# Side-chain substitutions in a nanobody designed against a DUF1659 protein

The target is a DUF1659 domain-containing protein from Caldanaerobius, and the sequence used may cover just one domain of it. The site comprises a helical stretch, with acidic, hydrophobic and polar side chains, together with neighbouring strands and loops.

Target sequence: MAVTFNLNGSRLTIEYDGGVDEQGRKIVLRGNYNIKASAADQDVMDAAITIANLQKYPVSQILRQNTGILTQEA

Starting nanobody (VHH): QVQLQESGGGLVQAGGSLRLSCAASGRTEGIKDYAWFRQTPGKEREFVAAITPSGEVNLYADSVKGRLTISRGNAKNTVSLQMNVLKPDDTAVYYCAAVSLRGGEFRPYWGQGTQVTVSS

Modelled complex:
């Protein structure tokens, strides 16, 4: 029995280091972006780096989240 | 040096469409990505969309998903933003941006902006 994962959505999240607040707690800033589900990871990383170079905060983490449907064939 | 010039802004009724264009001139051979940002008075610039050199990776802010489409013409060093189903909240100055890679350094460039006003 074959199970397939059918990717139907992808999101890019860029986390930035926003510094600390008045109480010394870390501030995390996030940019969330919709991307083509079929985009290759290298191309997504290149785009993330480009966006980060247009922002004033240093990047702390780059995340990709893929969403899909599992289908089991009879 | 890269110069960016936006065009296509204007006044449009809610539900309408506009197409913004941005032309790059100068030392354009190093340009990697293009992006669109927008800014309302009193707020920081907000990311709208970005497109890679191949055009195969297009990034969009959640607020514009499904309504805006970014595209680029590499032979003419242009980038466009097709804006559909416009809402009053889309009212802003829209900035074209480019990032070039020269001598191992990323260099950002910004246009002067074009006003988009969406009336109810």
């Amino acid at each position: 029995m074959a199970v397939t994962f059918n990717l139907n959505g992808s999101r890019l999240t860029i986390e930035y280091d926003g510094g600390v607040d008045e109480q010394g707690r870390k501030i995390v800033l996030r940019g969330n972006y919709n991307i083509k589900a079929s985009a290759a990871d290298q191309d997504v990383m290149d785009a993330a780096i480009t966006i980060a170079n247009l922002q004033k905060y240093p990047v702390s983490q780059i995340l990709r989240q893929n969403t899909g449907i599992l289908t089991q064939e009879a | 040096q890269v110069q960016l010039q936006e065009s296509g802004g204007g006044l449009v009724q809610a539900g309408g469409s506009l197409r913004l264009s941005c032309a790059a001139s100068g030392r354009t051979e190093g340009i990697k990505d293009y992006a669109w940002f927008r800014q309302t008075p009193g707020k920081e610039r907000e990311f709208v969309a970005a497109i890679t050199p191949s055009g195969e990776v297009n990034l969009y802010a959640d607020s514009v998903k499904g309504r805006l489409t970014i595209s680029r013409g590499n032979a003419k060093n242009t980038v466009s933003l097709q804006m559909n189903v416009l809402k009053p909240d889309d009212t802003a100055v829209y900035y074209c941006a480019a990032v070039s890679l020269r001598g191992g350094e990323f260099r950002p460039y910004w246009g002067q902006g074009t006003q988009v006003t969406v009336s109810s």

All structures and binding effects described here come from computation; none is a laboratory measurement. Residues are numbered sequentially along each chain, without an antibody numbering scheme. Each step applies substitutions to the incumbent, the best design so far. The first incumbent is the starting nanobody, which cannot be placed reliably on the target.

## Step 1: A50S/P108D

Predicted affinity after A50S/P108D stands about level with that of the incumbent. The binder gains a hydroxyl in CDR2 and trades a rigid CDR3 proline for an acid. Its placement remains uncertain, so no contacts can be assigned, and the starting design stays.

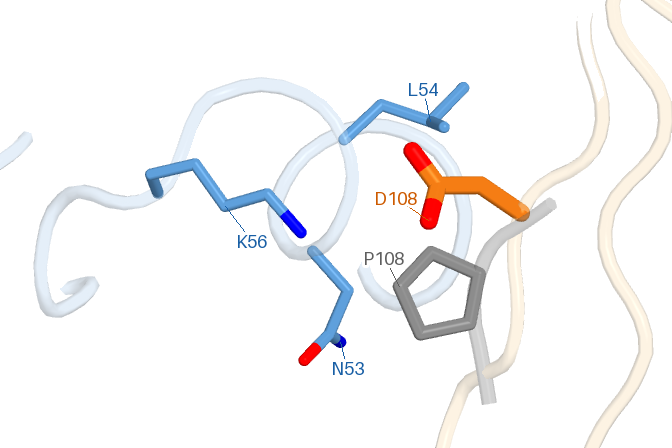
P108D near target Asn53, Leu54 and Lys56, with the old side chain in gray, the new one in orange and target residues in blue. Throughout, dashed lines are the polar contacts of just the one model drawn; the text follows the consensus of the predictions, so the two can differ.

## Step 2: E56K/N58E/F106T

In a word, the predicted effect of E56K/N58E/F106T is neutral. The binder reverses one CDR2 charge, adds an acid nearby and loses a CDR3 aromatic ring. No dependable binding mode emerges, and the substitutions are dropped.

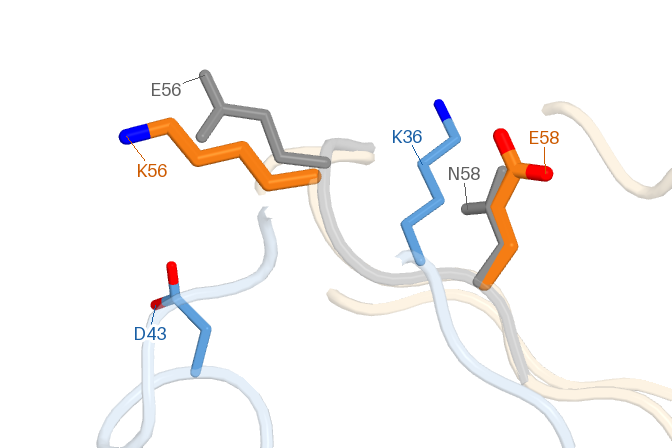
N58E and E56K, with target Lys36 and Asp43.

## Step 3: T52I/F106D

Versus the incumbent, T52I/F106D is predicted to bind about equally well. CDR2 becomes more hydrophobic and CDR3 more acidic. With the complex still undefined, the tie says little about either position, and the incumbent is unchanged.

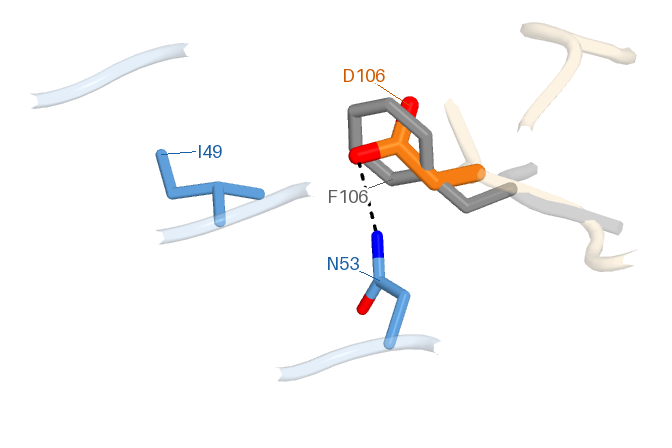
F106D, with target Ile49 and Asn53.

## Step 4: D33E/L59G

Modelled binding after D33E/L59G deteriorates. The binder's CDR1 acid grows longer, while its CDR2 leucine loses its side chain. Removing hydrophobic surface may be costly, but no trustworthy contacts exist to test that idea. The pair is discarded.

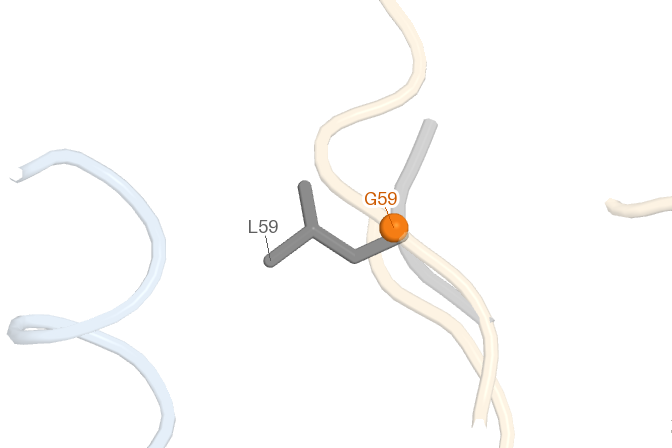
L59G, with the old binder overlaid on the new pose and no target residue near enough to draw.

## Step 5: V57L/F106I

With V57L/F106I, computed affinity is roughly preserved. Both substitutions, in CDR2 and CDR3 respectively, exchange one hydrophobic side chain for another. The nanobody still finds no settled position, and the starting design is retained.

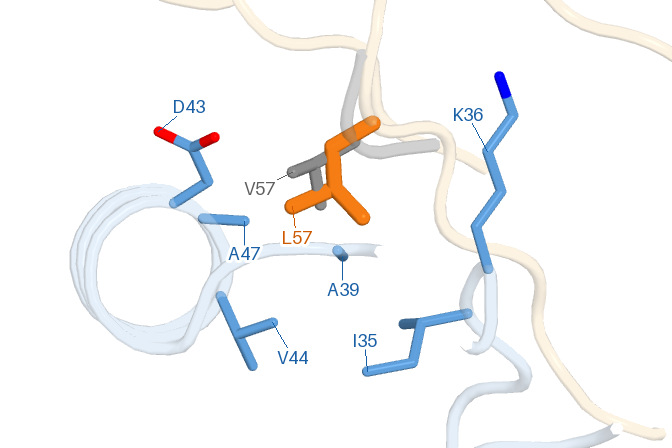
V57L, with target Ile35, Lys36, Ala39, Asp43, Val44 and Ala47.

## Step 6: L59N/A98P/V99I

Predicted affinity after L59N/A98P/V99I falls below the incumbent's. Binder position 59 in CDR2 turns polar, while CDR3 gains a backbone-restricting proline and a slightly larger branched residue. The model is too uncertain to locate the cause, and the set is rejected.

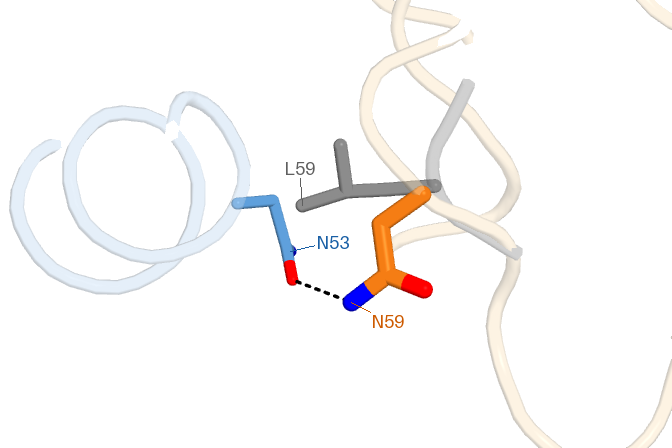
L59N and target Asn53, with the old binder overlaid on the new pose.

## Step 7: G55F/L59R

The predicted result of G55F/L59R is, in short, worse. In CDR2, a bulky ring replaces a flexible glycine and a charged chain replaces the leucine, again without a credible interface. The pair is dropped. Each variant lacking binder Leu59 has so far lost ground, though always alongside other changes.

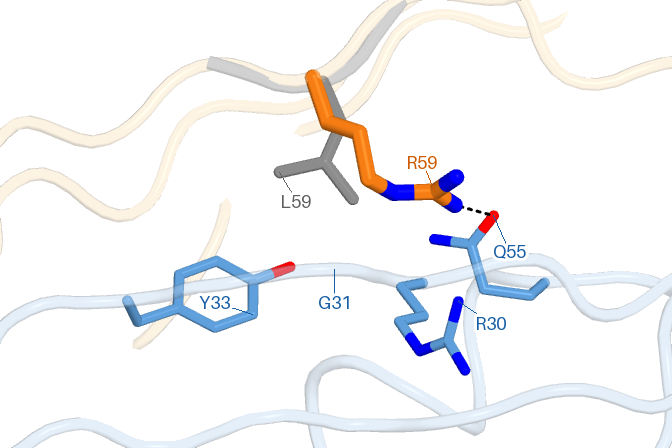
L59R and target Arg30, Gly31, Tyr33 and Gln55, with the old binder overlaid on the new pose.

## Step 8: V57D/P108M

Relative to the incumbent, V57D/P108M is expected to bind less well. An acid replaces a hydrophobic CDR2 residue, and a flexible methionine replaces the CDR3 proline. No reliable contacts are available to explain the decline, and the starting design stays.

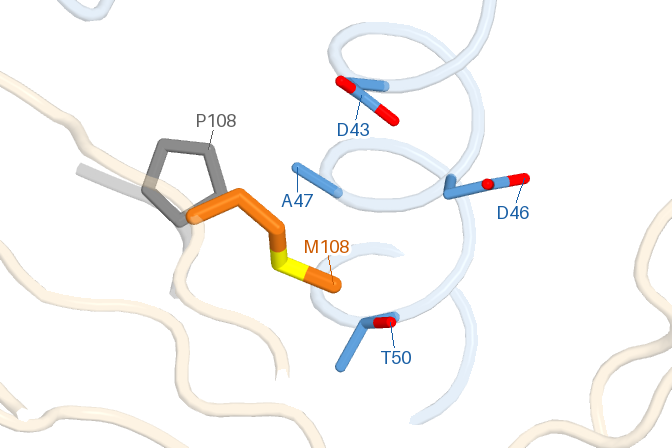
P108M and target Asp43, Asp46, Ala47 and Thr50, with the old binder overlaid on the new pose.

## Step 9: D33L/T52V

Modelled binding after D33L/T52V improves, and a defined interface appears where there was none. Binder Leu33 in CDR1 rests against Thr50 and Ile51 of the target helix, while Val52 in CDR2 grazes target Ala47.

Both substitutions remove polar groups that would be costly to bury, which plausibly suits this largely nonpolar patch. Losing the aspartate may also ease the approach to an acidic helix. The individual contributions cannot be separated, and the pair becomes the incumbent.

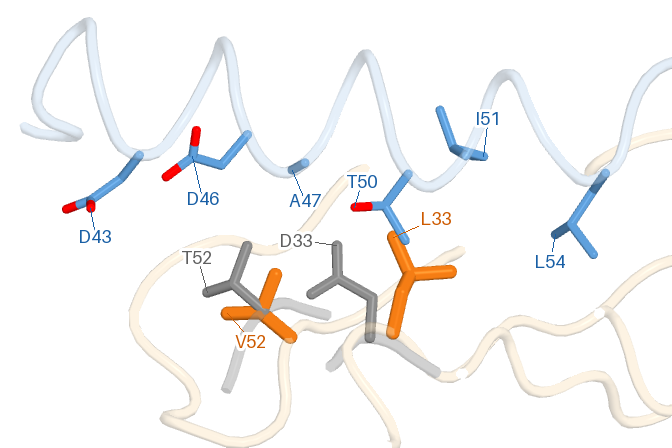
D33L and T52V, with target Asp43, Asp46, Ala47, Thr50, Ile51 and Leu54.

## Step 10: E56R/F106Y

With E56R/F106Y, predicted affinity climbs sharply. Binder Glu56 in CDR2 has no lasting contact with the target, whereas Arg56 forms a salt bridge with target Asp43. In CDR3, Tyr106 lies against target Ile49, Thr50 and Asn53, just as the phenylalanine does.

The charge reversal is the more visible change, turning possible repulsion into attraction, but the added hydroxyl may contribute too. Lysine at this position brought no gain in step 2, in a different combination and without a defined interface, so positive charge alone is no guarantee. Both substitutions are carried forward.

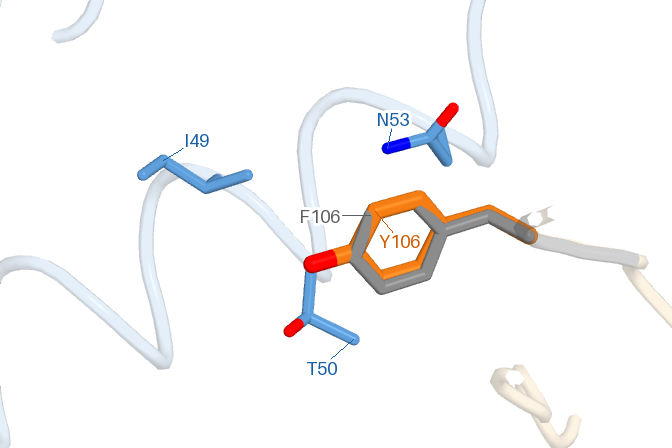
F106Y, with target Ile49, Thr50 and Asn53.

## Step 11: L33Y/A50F

Predicted affinity after L33Y/A50F stands far below the incumbent's, and the binding mode is no longer well defined. In the incumbent, binder Leu33 lies on target Thr50 and Ile51, and binder Ala50 in CDR2 just reaches that same isoleucine. Aromatic rings at both positions probably overfill the space against the helix. The incumbent is kept.

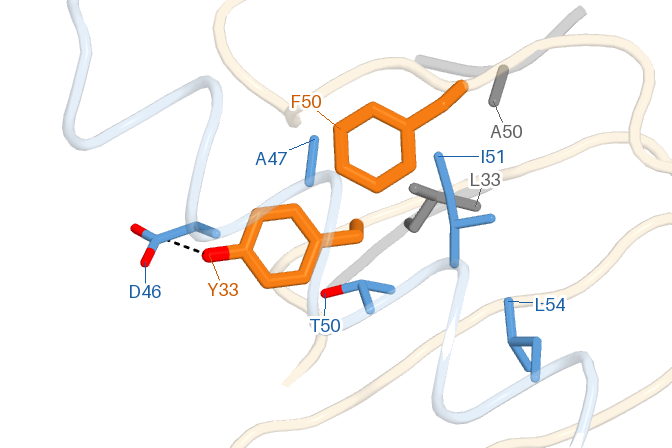
L33Y and A50F, with target Asp46, Ala47, Thr50, Ile51 and Leu54.

## Step 12: K32I/N58A

In a word, the computed outcome of K32I/N58A is worse. In CDR1, Ile32 makes fuller contact with target Thr50 than the lysine does. In CDR2, Ala58 only brushes target Asn34, Ile35 and Lys36, as the asparagine does.

Elsewhere, a backbone hydrogen bond between binder Tyr60 and target Asn34 disappears. That loss may offset the added packing, although the contacts do not establish the cause. The pair is not adopted.

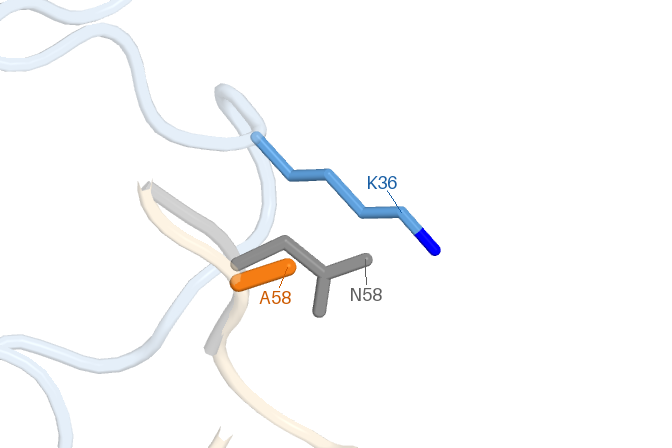
N58A, with target Lys36.

## Step 13: L33M/V52S/L59F

Versus the incumbent, L33M/V52S/L59F is predicted to bind far worse. Binder Met33 keeps target Thr50 but exchanges Ile51 for Asp46 and Ala47. Ser52 gives up the valine's packing on target Ala47, and Phe59 keeps target Ile35 while moving from Tyr33 to Val44 and Ala47.

Binder Ala97 gains contact with target Leu54, but the Arg56 salt bridge, the Tyr60 hydrogen bond and the contact of Tyr106 with target Thr50 all vanish. Such scattered losses suggest that the altered shapes shift the whole nanobody. The set is discarded.

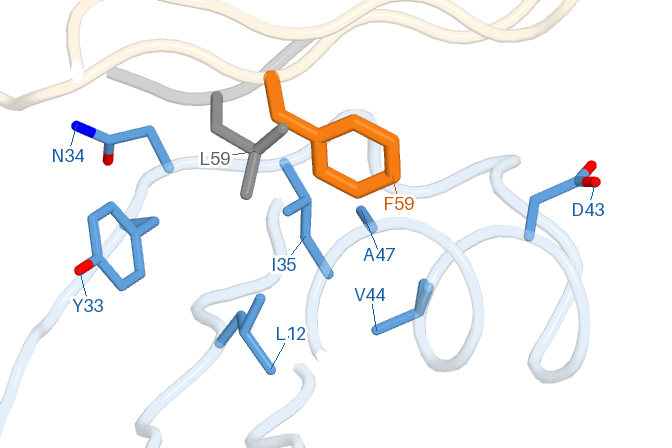
L59F, with target Leu12, Tyr33, Asn34, Ile35, Asp43, Val44 and Ala47.

## Step 14: K32I/L33G/P108G

Modelled binding after K32I/L33G/P108G improves. Binder Ile32 packs against target Asp46 and Ile49, whereas the lysine only skims Thr50. Gly33 retains a trace of contact with Thr50 in place of the leucine's packing. Gly108 lightly touches target Leu54, while the proline grazes both it and Asn53.

The interface also rearranges. Framework Glu44 forms a salt bridge with target Lys56, binder Ala50 settles onto target Ile51, and Val52 reaches target Asp43. The backbone hydrogen bonds between binder Tyr60 and target Asn34 are lost, as is a salt bridge between binder Asp62 and target Arg11.

Because K32I also appears in the unsuccessful step 12, its value seems to depend on context. The glycines may make room for a different seating on the helix. All three substitutions enter the incumbent.

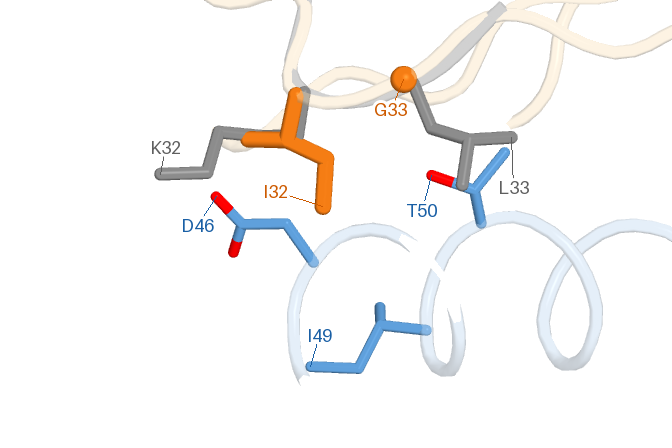
K32I and L33G beside target Asp46, Ile49 and Thr50, with the old binder overlaid on the new pose.

## Step 15: A35E/V99I/Y106T

With A35E/V99I/Y106T, computed affinity drops steeply. Binder Ala35 in CDR1 lightly touches target Thr50 and Leu54, whereas Glu35 presses an acid against hydrophobic Ile51. Ile99 keeps target Leu54 but loses the valine's contacts with Thr50 and Asn53. Thr106 keeps Asn53 but no longer covers Ile49.

Binder Ile32 slides from Asp46 and Ile49 to Thr50, and framework Phe37 leaves Leu54. New packing by binder Val52 and Arg56 does not compensate. A poorly solvated charge and reduced hydrophobic coverage are both plausible causes, and the incumbent stays.

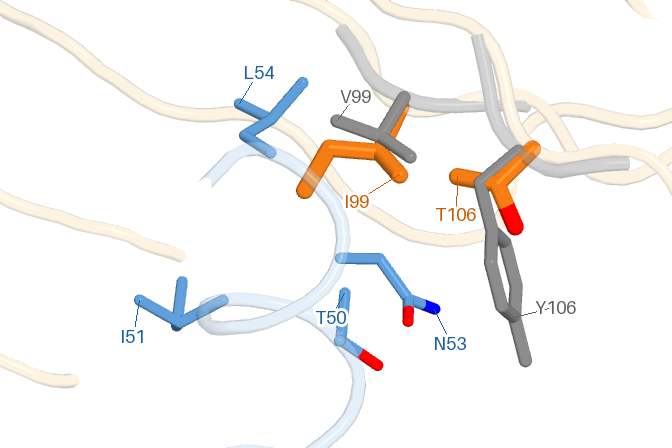
V99I and Y106T beside target Thr50, Ile51, Asn53 and Leu54, with the old binder overlaid on the new pose.

## Step 16: V57S/Y106K

Predicted affinity after V57S/Y106K lies far below the incumbent's. Binder Ser57 keeps the valine's contact with target Asp43 and adds a hydrogen bond to its backbone. Lys106 still meets target Ile49 and Asn53, but with a flexible charged chain in place of a flat ring.

Binder Tyr60 and Asp62 form polar links to target Asn34 and Arg11, while Ile32 leaves Asp46 and Ile49 and the Glu44 salt bridge breaks. This partly resembles the arrangement before step 14, and the added polar bonds apparently cannot repay the losses. The pair is rejected.

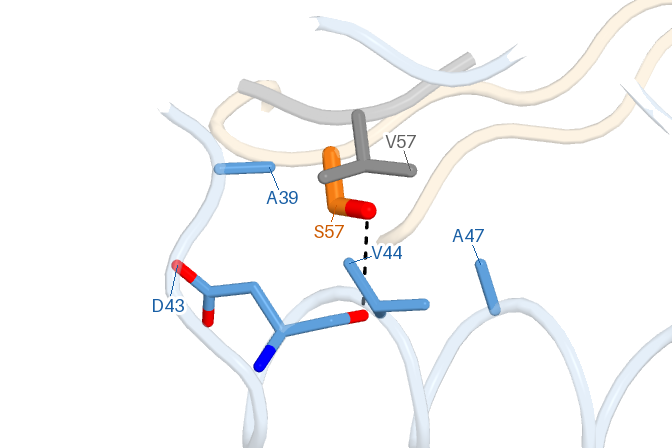
V57S, with target Ala39, Asp43, Val44 and Ala47.

## Step 17: A35H/V52H/R56H

The predicted result of A35H/V52H/R56H is, in short, much worse. Binder His35 packs on target Thr50, Ile51 and Leu54, exceeding the alanine's reach. His52, however, only grazes Asp46, where the valine fits against Asp43, Asp46 and Ala47. His56, shorter than arginine and mostly uncharged at neutral pH, brushes target Lys36, Ala39 and Asp43 without a salt bridge.

Binder Ile32 again shifts to Thr50 and the Glu44 salt bridge breaks, while Tyr60 and Asp62 regain polar contacts. The rings probably disturb both fit and charge pairing, and none is kept.

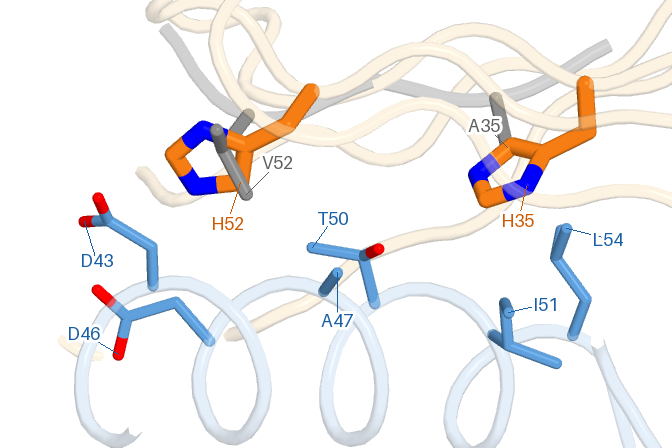
A35H and V52H, with target Asp43, Asp46, Ala47, Thr50, Ile51 and Leu54.

## Step 18: I32L/G33Y

Relative to the incumbent, I32L/G33Y is expected to bind far worse. The contacts of binder Ile32 with target Asp46 and Ile49, and of Gly33 with Thr50, give way to an unresolved complex. As in step 11, tyrosine at binder position 33 accompanies loss of a defined interface. Crowding is a likely reason, although neither step tests it alone. The incumbent is retained.

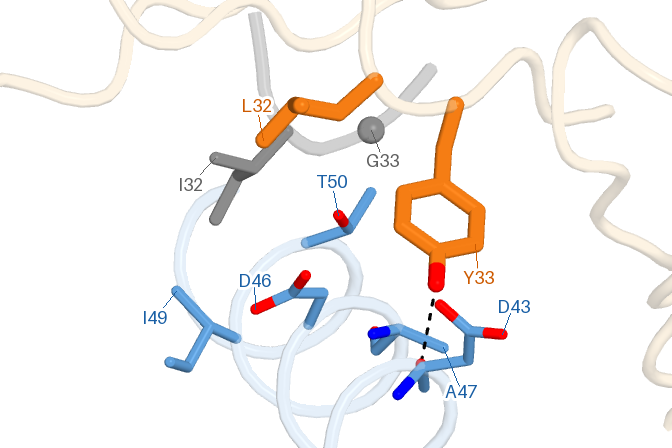
G33Y and I32L, with target Asp43, Asp46, Ala47, Ile49 and Thr50.

## The resulting design

The best design overall comes from step 14 and differs from the start by K32I/D33G/T52V/E56R/F106Y/P108G. It is predicted to bind far better than the starting nanobody, with a confidently modelled interface.

Final sequence: QVQLQESGGGLVQAGGSLRLSCAASGRTEGIIGYAWFRQTPGKEREFVAAIVPSGRVNLYADSVKGRLTISRGNAKNTVSLQMNVLKPDDTAVYYCAAVSLRGGEYRGYWGQGTQVTVSS

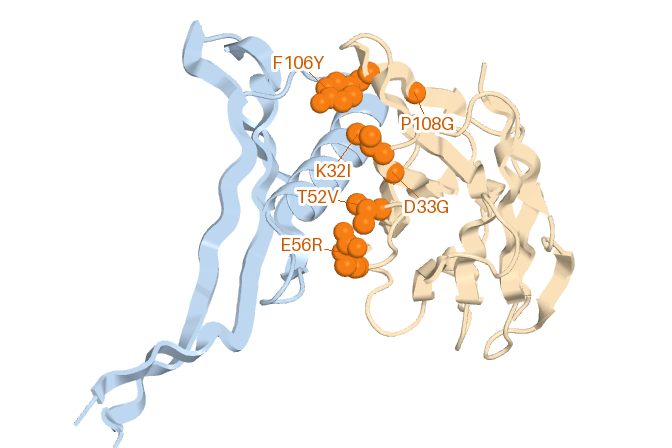
The whole final complex, with the target in pale blue, the binder in pale orange and side chains that differ from the start as orange spheres.

## What the target wants from a binder

The predictions favor close, mostly nonpolar coverage of the target helix from Asp43 to Leu54. Compact binder side chains supply much of it: Ile32 on Asp46 and Ile49, Ala50 on Ile51, Val52 and Val57 around Asp43, and Val99 on Thr50, Asn53 and Leu54. An aromatic residue at binder position 106 suits target Ile49 and Asn53, and binder Phe37, Ala97 and Trp110 gather around target Leu54. Binder Phe47 and Leu59 span target Ile51 and strand residue Tyr33, with the leucine also reaching Leu12 and Ala47.

Complementary charges are favored at the ends of this patch, where binder Arg56 pairs with target Asp43 and binder Glu44 with target Lys56.

The predictions disfavor aromatic bulk at binder positions 33 and 50, an acid or a ring at 35, serine or histidine at 52, threonine or lysine at 106 once the interface has formed, and every replacement tried for Leu59. Because the substitutions come in groups, these preferences are inferences. Overall, the modelled gains go with a snug fit on the helix and paired charges at its ends, even at the cost of hydrogen bonds to the neighbouring strand.